User: The target is the carrier domain-containing protein from Saccharothrix.

Target sequence: MGTTPSPAELAGLISRCTGVAVTDRQLADPTTTFSDLGIDSLGLMGVLAELKRSHGVHRDVEMNTEHTPRELLAVLGQEVAR

Starting binder: SSEKLRELARRLREGGAPKMEKIVREFDEDPGAPKKVKQFVKLLKENPDKLERVIEIMEIDLQ

Predicted starting complex, target first:
């Protein structure tokens, strides 16, 4: 059964997987990319893998470091509805 | 599918750093490799010094 993480849960997961503290403001910012936060491809792949395992995200989410955490949160919200 | 990714992870875990370049080349040269395998092959090529971490991420993804 898949679940959508809350913004706080996503921020915690990103911080735990990458070592980069992410705030609610940064999650809401449509222009701050993973790269801007210092999250590289290795860190992002770790986040995506953990989301699949812990929140039942059944599709492979296509994302790179030029995307934003806000875009990720939006994609995860769509995933639960499907 | 997960089968090719599982095989890549197994090969890397078994062979370790000495075999990494050969294993990566074999999977990189497979034109039918799933997109996820290609992503991890690219990740290994970009992070050759992080083999253990990449394997760990692959294993999490396979759970």
């Amino acid at each position: 059964m898949g679940t959508t993480p809350s913004p706080a849960e996503l921020a915690g997961l990103i911080s735990r997987c990458t070592g980069v503290a992410v705030t609610d403001r940064q999650l809401a910012d449509p222009t701050t990319t993973f790269s801007d936060l210092g999250i590289d491809s290795l860190g992002l792949m770790g986040v995506l893998a953990e989301l699949k395992r812990s929140h039942g995200v059944h599709r492979d989410v296509e994302m790179n470091t030029e995307h934003t955490p806000r875009e990720l949160l939006a994609v995860l919200g769509q995933e639960v509805a499907r | 599918s997960s089968e090719k990714l599982r095989e890549l992870a197994r090969r890397l875990r078994e062979g370790g750093a000495p075999k990494m370049e050969k294993i990566v080349r074999e999977f990189d040269e497979d034109p039918g490799a799933p997109k996820k395998v290609k992503q991890f092959v690219k990740l290994l090529k970009e992070n050759p010094d992080k083999l253990e971490r990449v394997i760990e991420i692959m294993e999490i993804d396979l759970q």

All structures and binding effects here are computed, not measured.

Step 1 changes the binder by F40I, E46K and R53K. What happens?

Reply: Predicted affinity decreases sharply. Binder F40 rests against target M45, which the smaller isoleucine only grazes, so lost nonpolar contact may contribute. Binder K53 still meets target L42, K46 has no lasting partner, and binder K36 ends up near the like-charged target K52. The start remains the working design, which only an improvement replaces.

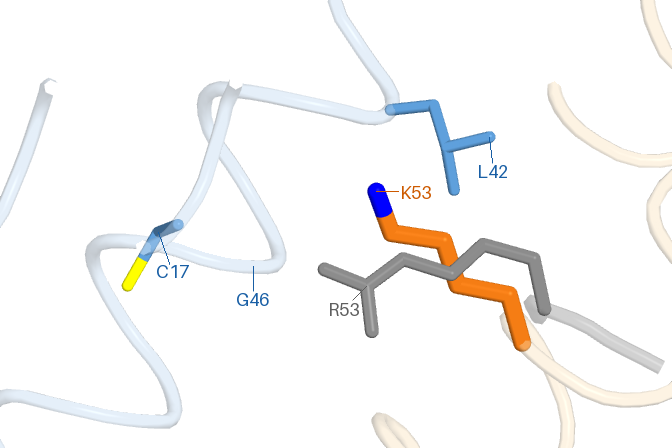
Binder R53K near target C17, L42 and G46, with the old side chain gray, the new one orange and target residues blue. Dashes in these pictures mark polar contacts in a single prediction; some don't hold up in repeat predictions, and the text doesn't count them.

User: What about R53W, I60Y and D61T?

Reply: This is expected to be a much weaker binder. It cannot be placed reliably, so its contacts are unknown. Originally, binder I60 lies against target A49 and R53, and binder D61 forms a salt bridge with target K52. Threonine lacks that charge, and the aromatic rings may be too bulky.

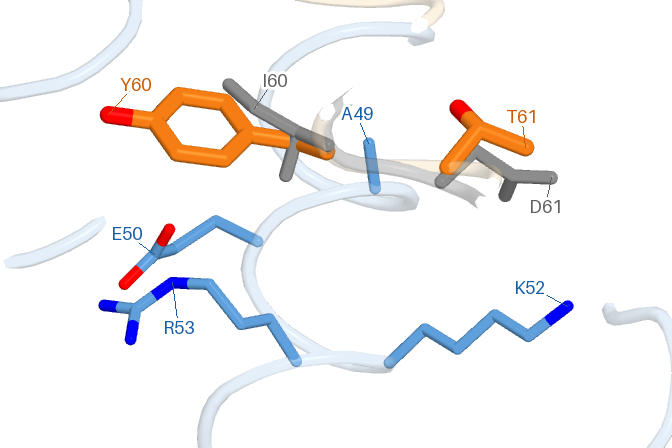
Binder I60Y and D61T near target A49, E50, K52 and R53.

User: And E46F, R53H and I57D?

Reply: The set is computed to be strongly unfavorable, with no dependable binding position. Binder I57 covers target L42, M45 and G46. Burying aspartate on that nonpolar patch would cost it its surrounding water, a plausible cause.

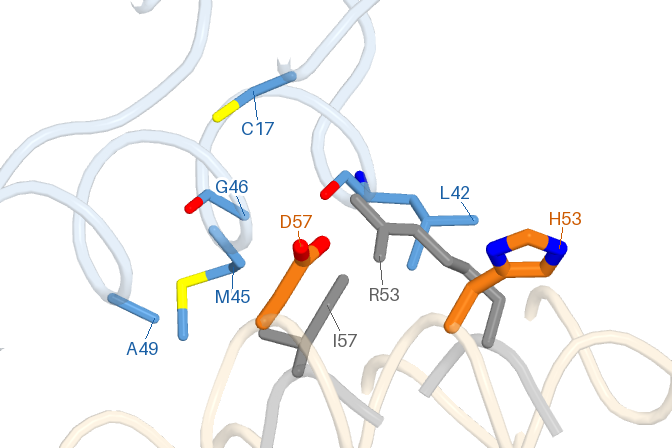
Binder I57D and R53H, laid onto the earlier design's pose, near target C17, L42, M45, G46 and A49.

User: How do K36R, R53K and V54A fare?

Reply: They are predicted to weaken binding greatly, leaving the placement uncertain. In the working design, K36 pairs with target D60, R53 leans on target L42, and V54 brushes it. Both charges are preserved, so these contacts do not readily explain so large a loss.

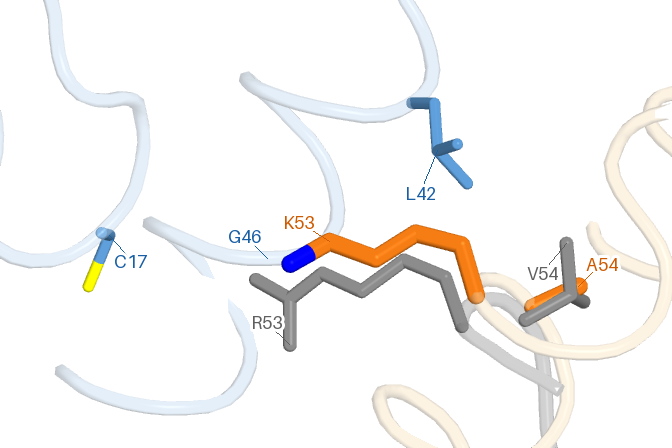
Binder R53K and V54A near target C17, L42 and G46.

User: Step 5 is K36S, K50Q and I57L.

Reply: Predicted affinity decreases. Serine loses the salt bridge to target D60, while binder Q50 still touches target L42. Binder L57 keeps target M45 but loses L42 and G46. Leucine branches farther from the backbone than isoleucine, which may suit this surface less well.

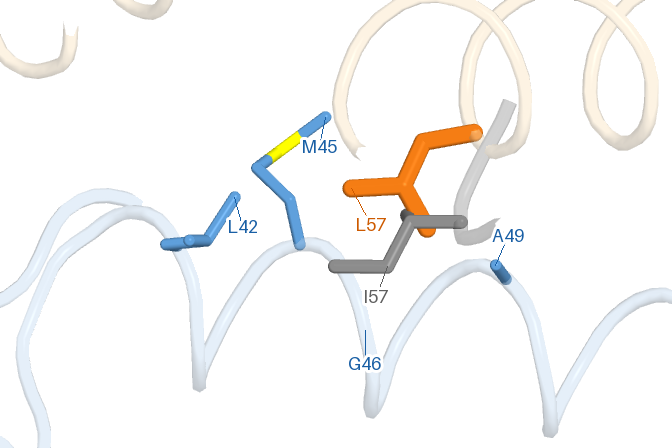
Binder I57L near target L42, M45, G46 and A49.

User: What do F40H, E46I and R53P do?

Reply: They are computed to be highly unfavorable, and no reliable complex emerges. Histidine is a more polar partner for target M45 than phenylalanine. Proline lacks a backbone NH and may distort the binder's fourth helix, where R53 meets target L42.

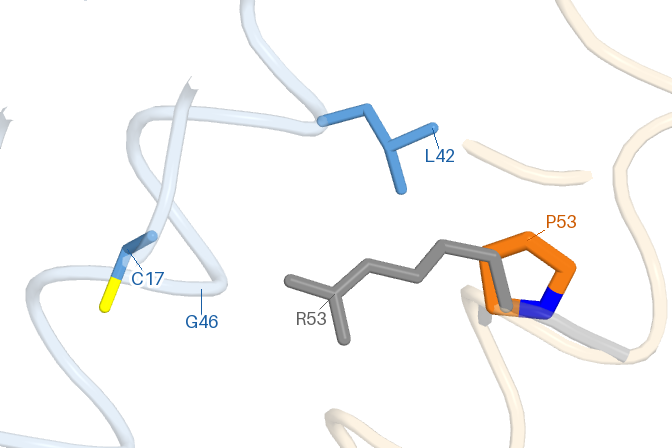
Binder R53P, laid onto the earlier design's pose, near target C17, L42 and G46.

User: How about A33V, I60L and D61E?

Reply: The variant is expected to be a weaker binder. Binder position 33 stays out of contact, and E61, like D61, pairs with target K52 while sitting near the negative target D60. Binder L60 keeps target A49 but loses target R53, which may contribute.

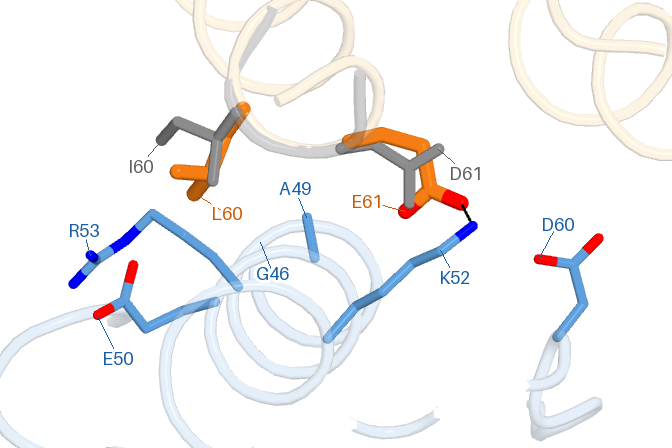
Binder I60L and D61E near target G46, A49, E50, K52, R53 and D60.

User: And D61E with D28E and Q39E?

Reply: That combination is predicted to weaken binding. Binder position 28 has no lasting contact, and 39 still only skims target M45. E61 even adds packing against target K52, though it remains near target D60. The contacts offer no clear explanation.

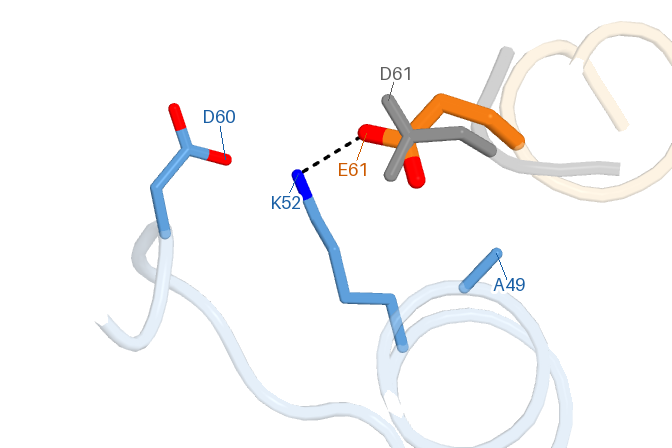
Binder D61E near target A49, K52 and D60.

User: Step 9 brings K36N, L43V and Q63R.

Reply: These are computed to be unfavorable. Binder N36 loses the salt bridge to target D60, and R63 leaves target R53, perhaps through charge repulsion. Binder V43 still touches target S41, L42 and M45, though with a smaller side chain.

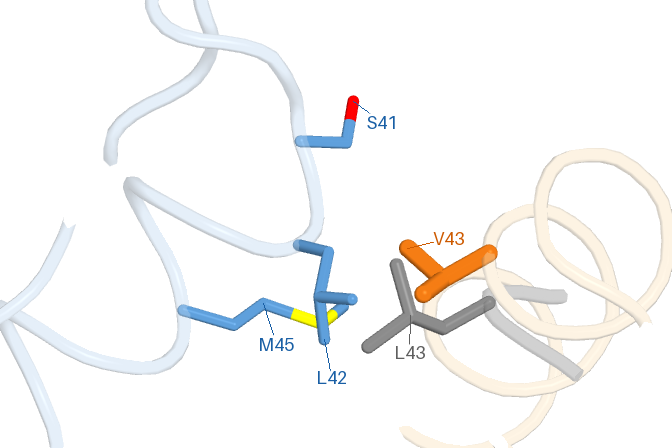
Binder L43V near target S41, L42 and M45.

User: What comes of K35E, Q39E and I60W?

Reply: Predicted affinity decreases steeply, and the binder's position is unresolved. Binder K35 pairs with target E62, so reversing its charge could turn attraction into repulsion. Tryptophan may also crowd target A49 and R53.

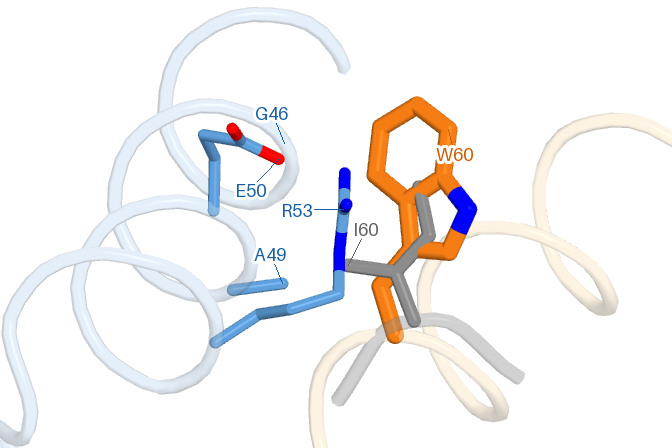
Binder I60W near target G46, A49, E50 and R53.

User: What if P48K, I57K and Q63K go in?

Reply: A far weaker binder is expected, with no trustworthy arrangement on the target. Binder P48 has no lasting contact to lose. Lysine at 57 would bring charge to the nonpolar patch at target M45, and at 63 it could repel target R53.

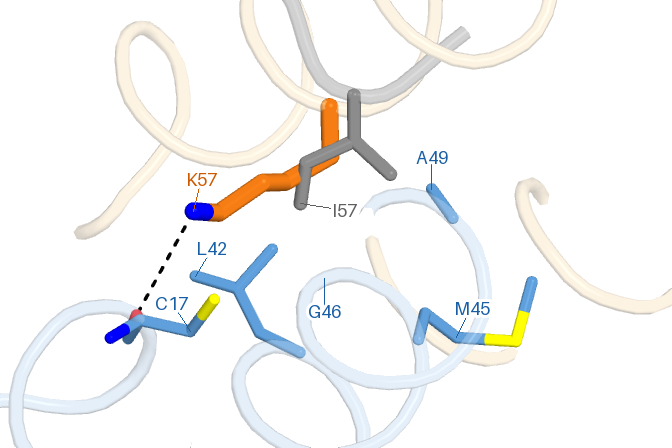
Binder I57K near target C17, L42, M45, G46 and A49.

User: Step 12 combines Q39L, L43I and D61E.

Reply: This is predicted to strengthen binding and becomes the working design. Where binder Q39 only skims target M45, leucine settles against it, a good match for methionine's nonpolar side chain. Binder I43 keeps target S41, L42 and M45, and E61 keeps the bridge to target K52. Binder K35 loses its bridge to target E62, and binder R53 loosens from target L42. Since D61E also appears in two unfavorable sets, the gain probably comes from 39 or 43, though neither is tested alone.

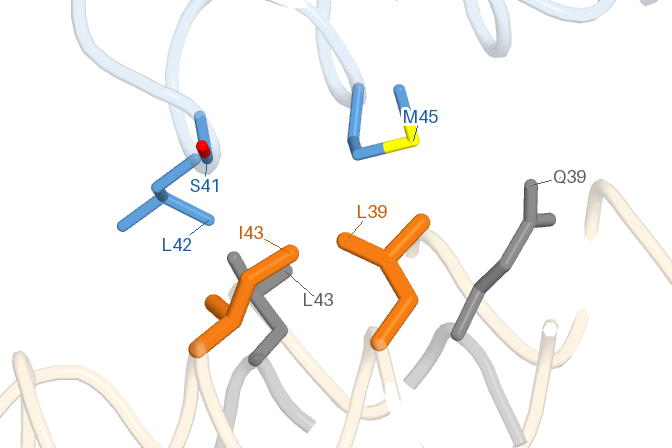
Binder L43I and Q39L near target S41, L42 and M45.

User: From there, what about L39Y, I57L and E61Q?

Reply: Predicted affinity decreases greatly. Binder Y39 reaches target S41 and N64 as well as M45, Q61 trades its salt bridge for hydrogen bonds with target K52 and D60, and binder K42 gains one with target S41. However, I57 covers target M45, G46 and A49 in the working design, and leucine keeps only M45. That loss may outweigh the additions.

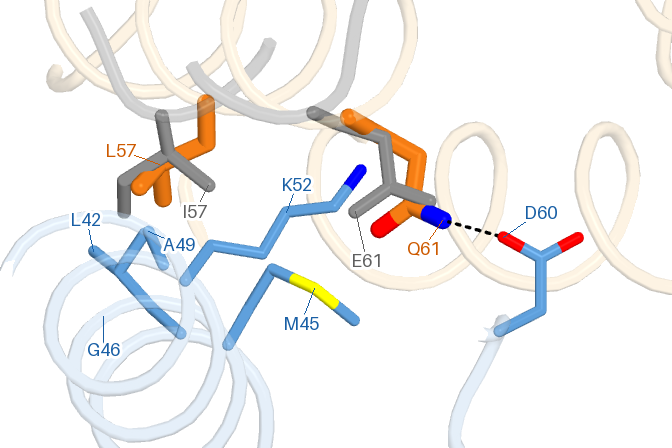
Binder I57L and E61Q near target L42, M45, G46, A49, K52 and D60.

User: And I57L with L39I and I60M?

Reply: Together they are computed to be very unfavorable. Binder I39 only grazes target M45, L57 loses target A49, and M60 loses target R53. All stay nonpolar, which suggests that side-chain shape matters too.

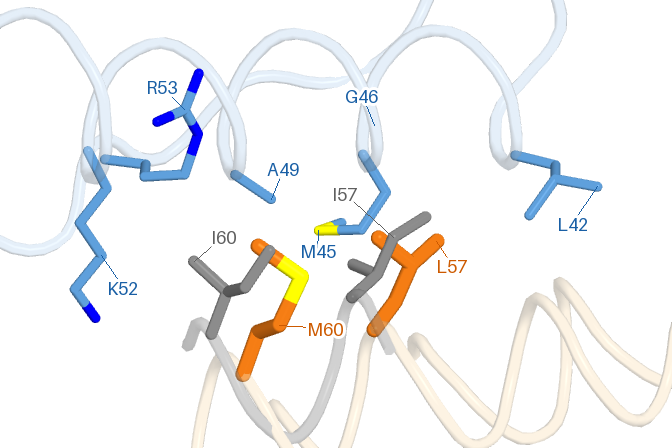
Binder I57L and I60M near target L42, M45, G46, A49, K52 and R53.

User: Step 15 is L39Q, R53K and I57M.

Reply: Binding is predicted to weaken markedly, with no credible placement. Glutamine probably gives up leucine's contact with target M45, and flexible methionine may fit the patch at target G46 less snugly than isoleucine. Binder R53 has only slight contact to lose.

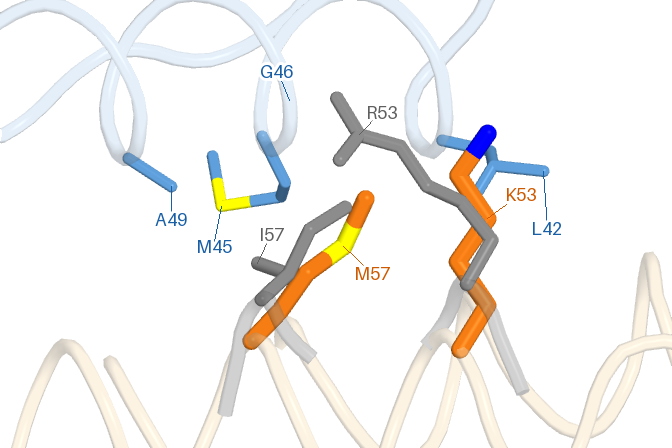
Binder I57M and R53K near target L42, M45, G46 and A49.

User: How do I43L, I57F and I60F compare?

Reply: They are expected to make a much weaker binder, whose contacts cannot be trusted. Binder I57 and I60 lie over target G46 and A49, close to the target helix's backbone, so rings could hold the helices apart. I43L restores the starting residue beside target L42.

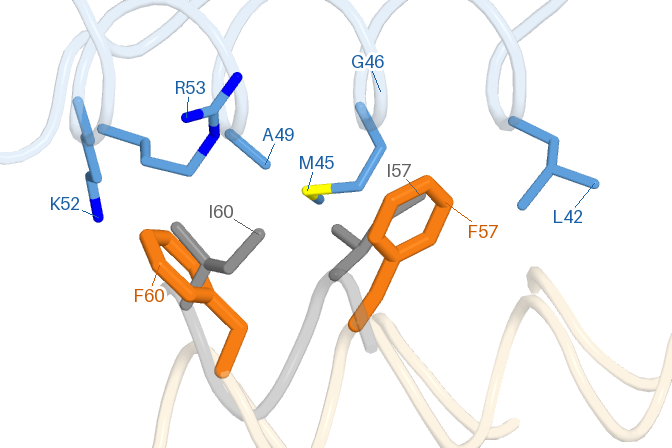
Binder I57F and I60F near target L42, M45, G46, A49, K52 and R53.

User: What about K36V, L39F and R53E?

Reply: Predicted affinity decreases by a wide margin, and the binding position is unclear. Binder K36 and R53 make little contact in the working design. Phenylalanine may fit target M45 less well than L39, but the cause is uncertain.

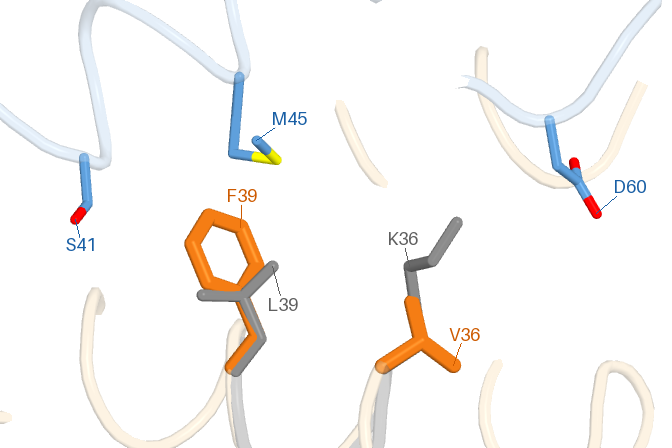
Binder L39F and K36V, laid onto the earlier design's pose, near target S41, M45 and D60.

User: Step 18 makes K36E, I57V and E61L.

Reply: These are computed to be favorable, giving a new working design. Binder L61 gives up the salt bridge but nestles against target L48 and A49, with a backbone hydrogen bond to target K52. It also removes a negative charge beside target D60. Binder V57 keeps target M45 and G46 but not A49, and position 36 stays out of contact. Binder K35 regains target E62, and V54 now rests against target L42. The added nonpolar contact plausibly helps, but no change is isolated.

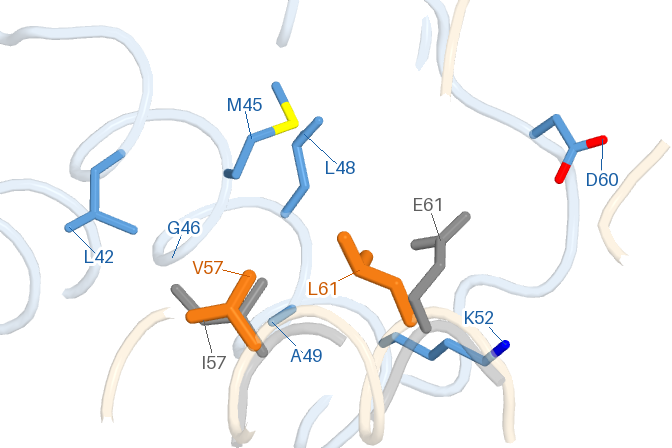
Binder I57V and E61L near target L42, M45, G46, L48, A49, K52 and D60.

User: And L39K, F40M and K50R?

Reply: They are predicted to weaken binding. Binder K39 and M40 both still touch target M45, and K39 hydrogen-bonds to the backbone of target M63. R50 keeps target L42 and adds a salt bridge to target D40, while I60 regains target R53. Yet binder L61 loses target L48, and the new polar contacts may not make up for that.

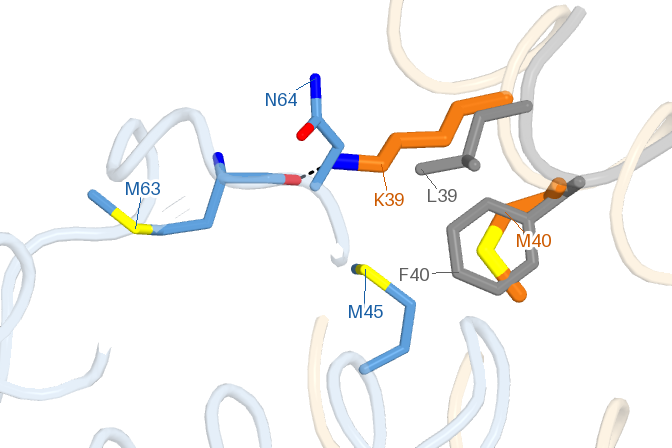
Binder L39K and F40M near target M45, M63 and N64.

User: Which design is best overall?

Reply: The step 18 design, carrying K36E, Q39L, L43I, I57V and D61L relative to the start, is expected to be a far stronger binder than the original, and its interface is confidently predicted.

Final binder: SSEKLRELARRLREGGAPKMEKIVREFDEDPGAPKEVKLFVKILKENPDKLERVIEVMEILLQ

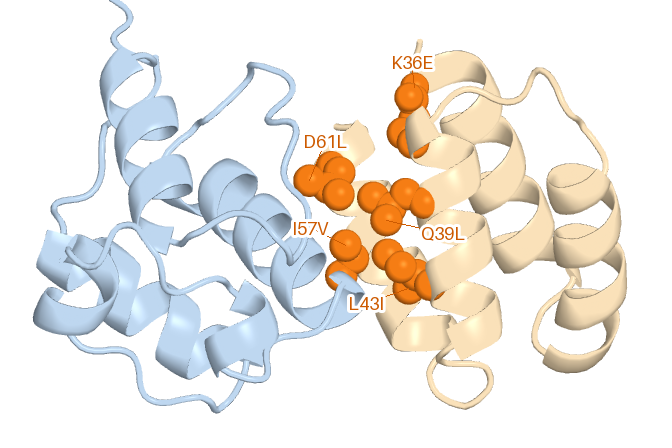
The final complex, with the target pale blue, the binder pale orange and side chains that differ from the start as orange spheres.

User: What does this target want from a binder?

Reply: The predictions favor nonpolar coverage of the helical surface formed by target L42, M45, G46, L48 and A49. Binder L39 and F40 meet target M45, while I43 and V54 meet target L42, helped by N47, K50 and R53. Compact residues that branch near the backbone appear to suit the stretch over target G46 and A49: valine or isoleucine at binder 57, and isoleucine at 60. Binder L61 extends the coverage to target L48. At the edges, binder K35 pairs with target E62, and L61 and Q63 make backbone hydrogen bonds with target K52.

Because the changes come in groups, these preferences are inferences. The predictions disfavor charge or leucine at binder 57, aromatic rings at 57 or 60, proline in the fourth helix, and replacing F40. Extra polar contacts do not appear to repay lost nonpolar packing.